Substitutions in a minibinder against a Bacillales universal stress protein

Target, universal stress protein from Bacillales: MFKKILVAIDGSEMSDKALEAALSIAKEQGAKVSLLHVGKEVVVPPYMVGEMVYISREYDIDFDEAMKKEGEELLGQAKAKAEKQGIETETIYVKGDPARQIVEQAEENGYQLIVIGSRGLSGFKELMLGSVSHKVSQLANCPVLIVK

Starting binder: EDLDKFEFTLFLRGKDNTLLIEVLPPDEDGKKYTVFVFYFDEDGNPIVDEFDAKSISEIITVIEDSIIFFRRLQ

A model of the two together, with the target as the first chain:
């Protein structure tokens, strides 16, 4: 059933557990695995000089490039873990809202299972769902596996 | 391979229904996962089915059978 799996990667312990669960399922099912990282949009607040309001486009570009590099490093580490288990993966970096991007990527590319951690970088250890995992479970049209 | 350290929940959204599958790891001395399958029947009554599983293969079988059944309800 699960031949094309999407895993959300954010570098947290919970996303690492999600990756391990996804790789175990992929090994059993002979599935392809895609590793997705959604880079945070940086909003630079406008600043004022007298009564003029300014927005720095150059500052946004520099932050976007740094965030992309960090995301690609996370994806590279996750890909290396998968390769050690003999599982072929591809990596996907997009910018935007994590829940929306996870759902959109799954729909546009025909993923049959979404695998995410119950929490991201928030640090709570209880059984409560994080905002991303909750939103994805409500919006996705395919099964969503939430790993604790 | 076993998912000894994992506890996970699967969600699948239906029309006016939701499939929820909860996989609990074995206790300290246990060797079996417990799998709960939650959904609502055609009359809107909550249903809970319970299964044992000894491997990821058995867990996936319960999940796949539950998804197939749930989609036929929709």
């Amino acid at each position: 059933m699960f031949k094309k799996i999407l895993v959300a990667i954010d570098g947290s312990e919970m996303s690492d557990k999600a990756l391990e669960a996804a790789l175990s399922i992929a090994k059993e099912q002979g599935a392809k695995v895609s590793l997705l990282h959604v880079g945070k949009e940086v909003v630079v607040p406008p600043y004022m000089v007298g009564e003029m309001v300014y927005i720095s486009r150059e500052y946004d570009i520099d932050f976007d490039e740094a965030m992309k590099k960090e995301g690609e490093e996370l994806l590279g580490q996750a890909k290396a873990k998968a390769e050690k288990q003999g599982i072929e993966t591809e990596t996907i970096y997009v910018k935007g809202d994590p829940a929306r991007q996870i759902v959109e990527q799954a729909e546009e590319n025909g993923y049959q299972l979404i695998v995410i951690g119950s929490r991201g970088l928030s640090g709570f250890k209880e059984l409560m769902l994080g905002s991303v995992s909750h939103k994805v479970s409500q919006l996705a049209n395919c099964p969503v596996l939430i790993v604790k | 391979e076993d998912l000894d350290k994992f506890e996970f929940t699967l969600f699948l959204r239906g029309k006016d229904n939701t499939l929820l599958i909860e996989v609990l790891p074995p206790d300290e001395d246990g060797k079996k996962y417990t799998v709960f399958v939650f959904y609502f029947d055609e009359d809107g009554n909550p249903i809970v089915d319970e299964f044992d599983a000894k491997s990821i293969s058995e867990i996936i079988t319960v999940i796949e059978d539950s998804i197939i059944f749930f989609r036929r309800l929709q």

All structures and binding outcomes here are computed predictions, not measurements.

1. F11Y and I67R modify the binder, and its predicted affinity falls sharply. On the first strand, Y11 keeps the backbone hydrogen bond to target V144 but loses the side-chain contact with I146. On the helix, R67 still meets target F2 and P143 but releases M1. A charge may suit that nonpolar patch poorly, though this round cannot separate the substitutions. The starting binder remains the parent sequence.

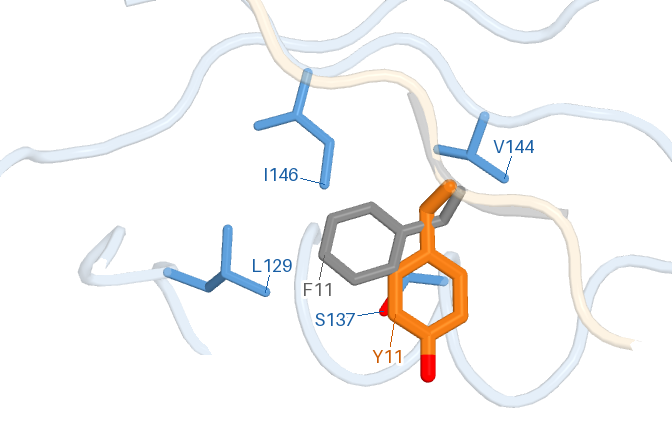
F11Y beside target L129, S137, V144 and I146, with the old side chain gray, the new one orange and target residues blue. Dashes in these pictures mark polar contacts in a single prediction; the text follows the consensus of the predictions, so the two can differ.

2. Model output for S57N: improved binding to the target. On the binder's helix, S57 hydrogen bonds to target E28, whereas N57 only grazes it. Binder F6 also trades target E20 for S24. These contacts do not explain the gain, but the hydrogen bond appears dispensable. S57N enters the parent sequence.

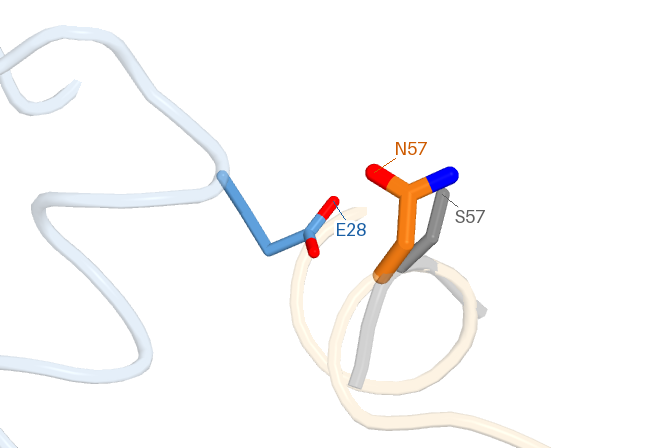
S57N beside target E28.

3. Predicted engagement of the target by the L10I, I67N variant wanes greatly, and the model cannot place it reliably. In the parent sequence, strand residue L10 rests against target P143 and L145, and I67 covers M1, F2 and P143. Altered branching at 10 or a polar amide at 67 could disrupt this shared hydrophobic patch. Neither substitution is kept.

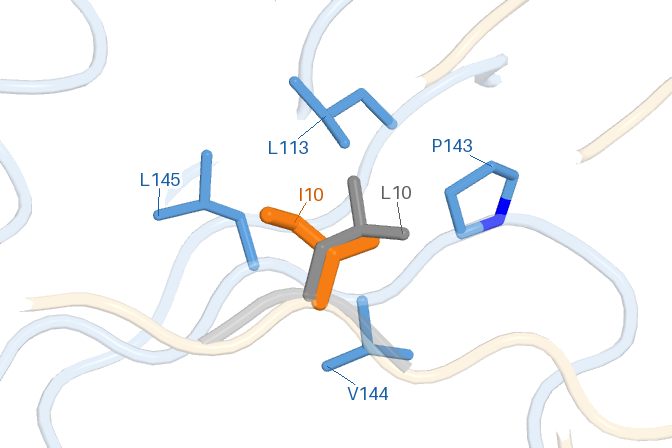
L10I with target L113, P143, V144 and L145.

4. Entry for the F8A, I60L variant. Predicted verdict: improved binder. Strand residue A8 reaches target L145 and V147 just as F8 does, so a methyl group seems sufficient there. On the helix, L60 retains target I25, E28 and Q29 and adds F2, while binder E64 gains a hydrogen bond to target Q29. Reduced crowding or fuller helix packing could be responsible. Both substitutions join the parent sequence.

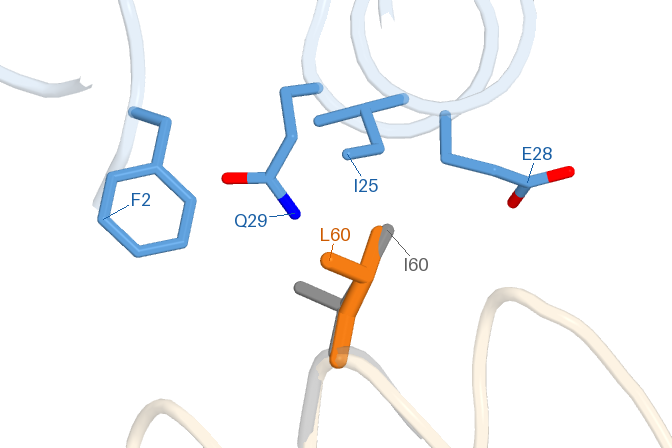
I60L among target F2, I25, E28 and Q29.

5. For L10A with F11E, the model expects binding to fall steeply, and it finds no dependable arrangement of the complex. Alanine shortens the side chain that meets target P143 and L145, while glutamate puts a charge where the F11 ring lies against S137 and I146. Together they probably strip too much nonpolar surface from the binder's strand. Both are dropped.

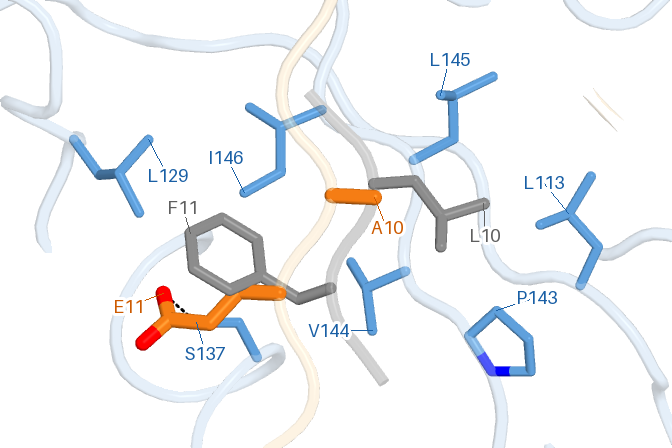
F11E and L10A with target L113, L129, S137, P143, V144, L145 and I146.

6. With L60K and E64Q, the binder's predicted affinity drops heavily, and its placement becomes uncertain. Lysine brings a charge to where L60 meets target F2 and I25, a plausible cost despite nearby E28. Glutamine removes the charge of E64, which hydrogen bonds to target Q29 and the M1 backbone, although an amide could in principle make such bonds. The parent sequence stands.

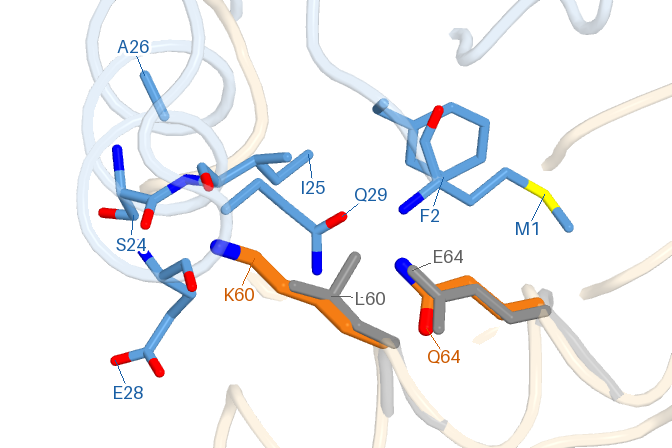
L60K and E64Q, overlaid on the parent pose, near target M1, F2, I25, E28 and Q29.

7. Model output for A8E with L60F: severely impaired binding, with no trustworthy docking position. E8 would press a carboxylate against hydrophobic target L145 and V147. F60 would have to fit a rigid ring into the space leucine fills between target F2, I25, E28 and Q29. Either mismatch could account for the loss, and neither substitution is retained.

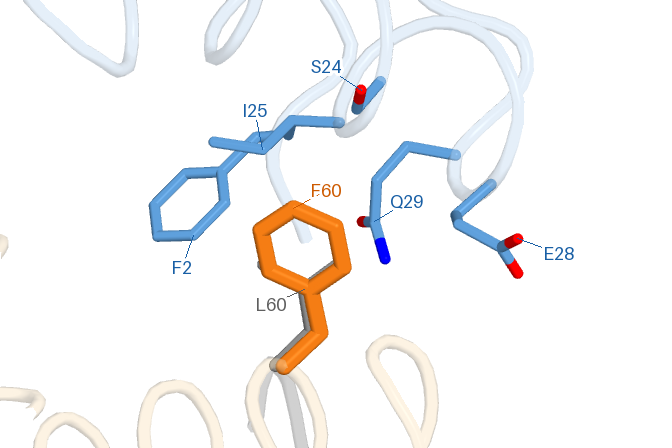
L60F, overlaid on the parent pose, among target F2, S24, I25, E28 and Q29.

8. Predicted engagement by the F11Y variant persists essentially unchanged. As in round 1, Y11 keeps target S137 and the backbone bond to V144 while losing I146. Since tyrosine alone is tolerated, I67R is the likelier cause of that earlier fall, although the parent sequence has changed since. F11 stays.

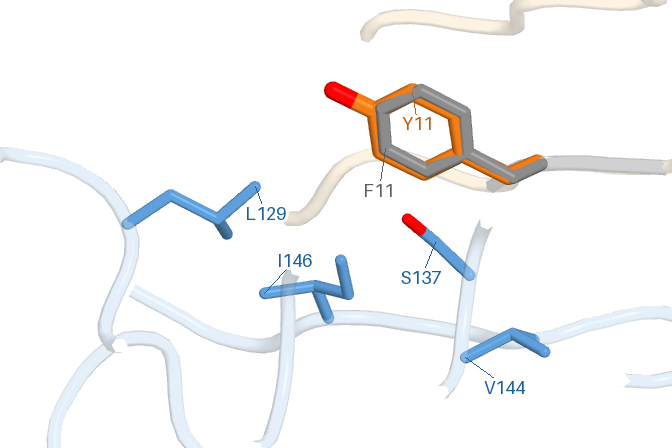
F11Y beside target L129, S137, V144 and I146.

9. Entry for the K5Y, L12A variant. Predicted verdict: greatly impaired binder. Loop residue K5 has no lasting target contact, and Y5 merely brushes target K148. On the strand, L12 lies against target C142 and P143, but A12 reaches only P143. Binder L60 also loses target F2. Lost hydrophobic cover at 12 is the more apparent explanation, though it is not isolated. Both are discarded.

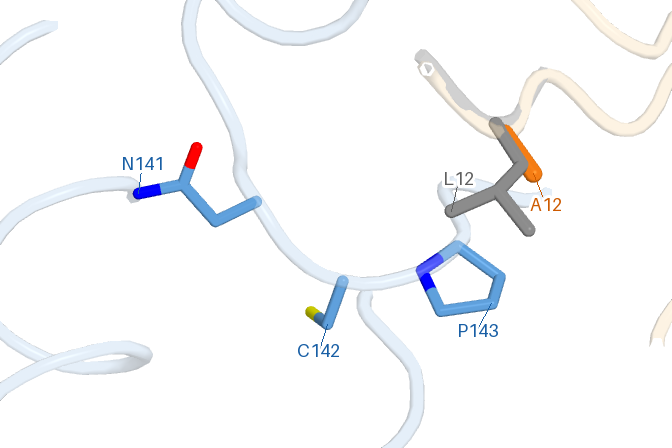
L12A beside target N141, C142 and P143.

10. For L60I, the model expects binding to hold. Restoring isoleucine preserves contact with target I25, E28 and Q29, but gives up F2 and the bond from binder E64 to target Q29. The extra contacts of round 4 therefore seem to matter little, which points to F8A as the main source of that gain. The parent sequence keeps L60.

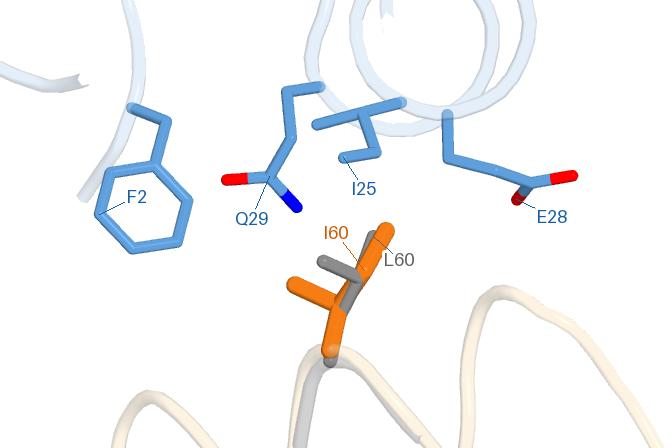
L60I among target F2, I25, E28 and Q29.

11. F6W and A8I enlarge two binder side chains, and predicted affinity falls. In the loop, W6 touches target A21 as F6 does, and I8 meets the same L145 and V147 as A8. The added bulk finds no new partners and may crowd the strand. That would fit a preference for a small residue at 8, but W6 could also be responsible. Neither is carried forward.

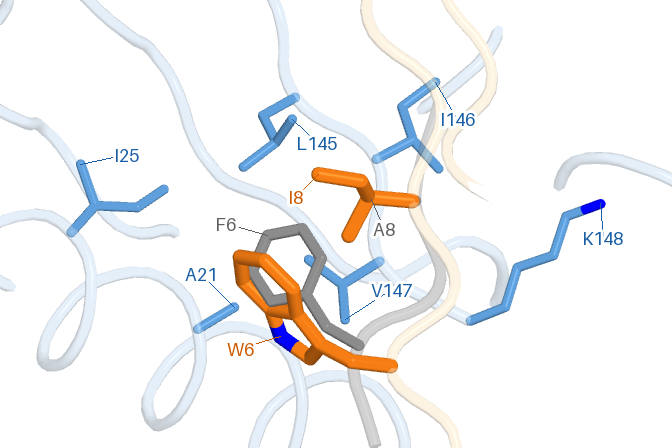
A8I and F6W with target A21, I25, L145, I146, V147 and K148.

12. Model output for E7D with P46Y: improved binding to the target. D7 keeps the backbone hydrogen bond and packing that E7 makes with target K148, using a shorter acidic side chain. Position 46, on the binder's fourth strand, has no persistent target contact as either residue. Binder F6 gains target I25, while binder R13 loses its bond to target N141. The contacts leave the gain largely unexplained, and an indirect effect through the binder's fold is possible. Both substitutions enter the parent sequence.

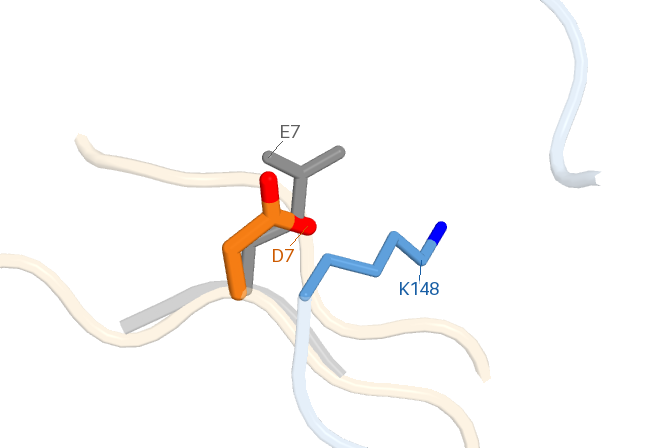
E7D beside target K148.

13. Predicted engagement by the F11Y variant of this new parent sequence remains about level. This time Y11 preserves contact with target I146 as well as S137 and the backbone bond to V144. Either aromatic ring seems to serve, with no evident benefit from the hydroxyl. F11 is retained.

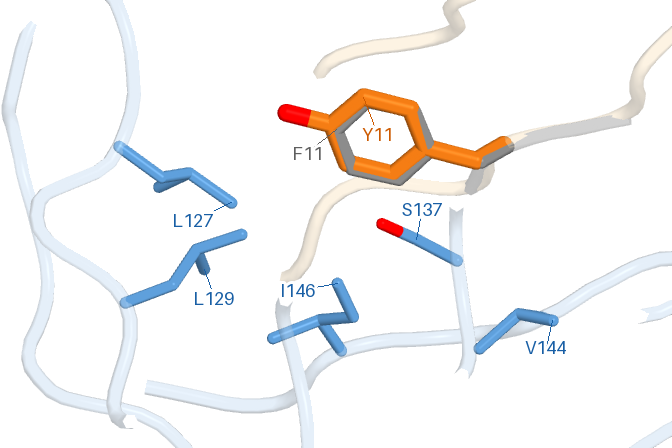
F11Y with target L127, L129, S137, V144 and I146.

14. Entry for the F11R, I67R variant. Predicted verdict: much weaker binder, with no reliably modelled complex. One arginine replaces the ring against target S137 and I146, and the other replaces the isoleucine against F2 and P143. Both sites probably accommodate charge poorly, in line with rounds 1 and 5, though their shares of the loss are unknown. The parent sequence is unchanged.

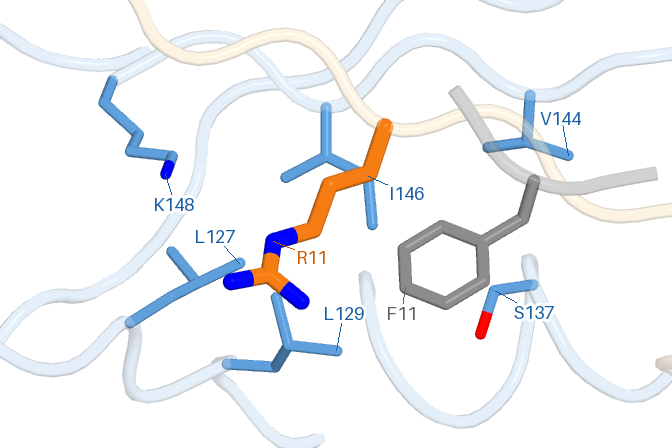
F11R, overlaid on the parent pose, with target L127, L129, S137, V144, I146 and K148.

15. For D7T with E22Q, the model expects binding to fall markedly. T7 keeps the backbone bond to target K148 but no longer lies against that residue. On the second strand, E22 forms a salt bridge with K148, whereas Q22 instead touches target F124 and hydrogen bonds to the G123 backbone. Binder F11 and F38 gain target L127 and F124, respectively. These additions apparently cannot offset removing both acids near the lysine. Neither substitution is kept.

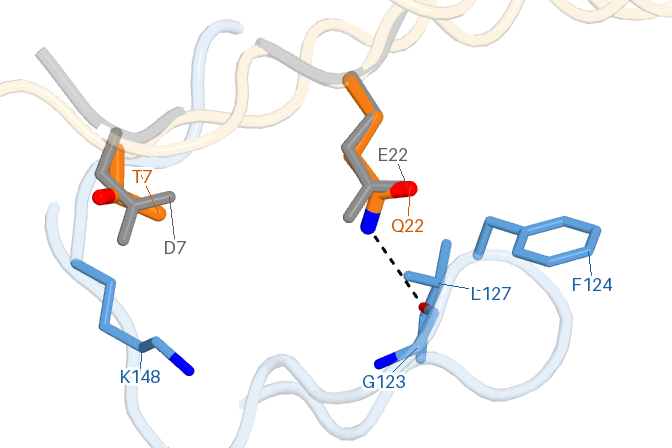
D7T and E22Q with target G123, F124, L127 and K148.

16. L60M and E64R alter the binder's helix, and predicted affinity declines. M60 keeps target F2, I25 and Q29 but loses E28. R64 still touches target M1 but lacks the hydrogen bonds to its backbone and to Q29. Arginine cannot stand in for glutamate as a hydrogen-bond acceptor, which may explain the decline, although methionine could contribute. Both are set aside.

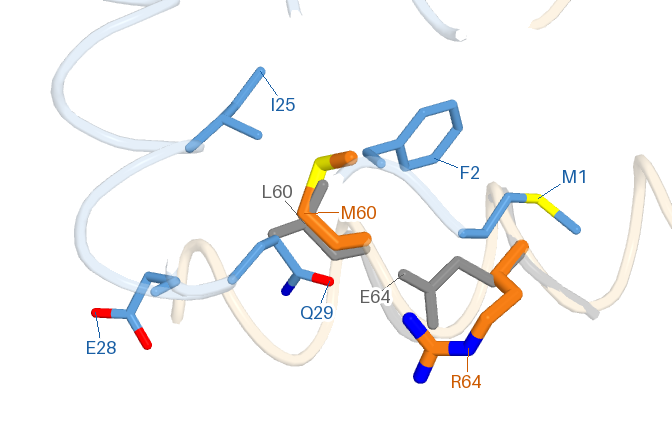
L60M and E64R with target M1, F2, I25, E28 and Q29.

The best design is the parent sequence from round 12, carrying E7D, F8A, P46Y, S57N and I60L. It has a confidently modelled interface and is predicted to bind far better than the starting binder.

Final binder: EDLDKFDATLFLRGKDNTLLIEVLPPDEDGKKYTVFVFYFDEDGNYIVDEFDAKSINEILTVIEDSIIFFRRLQ

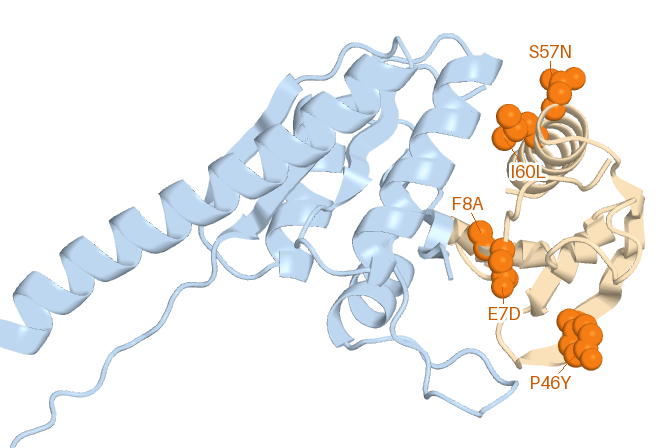
The whole final complex, with the target pale blue, the binder pale orange and side chains that differ from the start as orange spheres.

The predictions favor a binder strand that pairs with the target's last strand, through backbone hydrogen bonds from binder positions 7, 9 and 11 to target K148, I146 and V144. Along it, they favor a small alanine at 8 against target L145 and V147, leucines at 10 and 12 around target P143, and phenylalanine or tyrosine at 11. Acidic binder residues at 7 and 22 suit target K148.

On the binder's helix, they favor leucine or isoleucine at 60 against target I25, isoleucine at 67 against target F2 and P143, and glutamate at 64 beside target M1 and Q29. At 57, asparagine does better than serine despite giving up a hydrogen bond.

The changes to avoid are charges at binder positions 8, 11, 60 and 67, extra bulk at 6, 8 or 60, shortened side chains at 10 and 12, and loss of the acids at 7, 22 and 64. These cautions come from paired substitutions, so each is an inference about the individual position.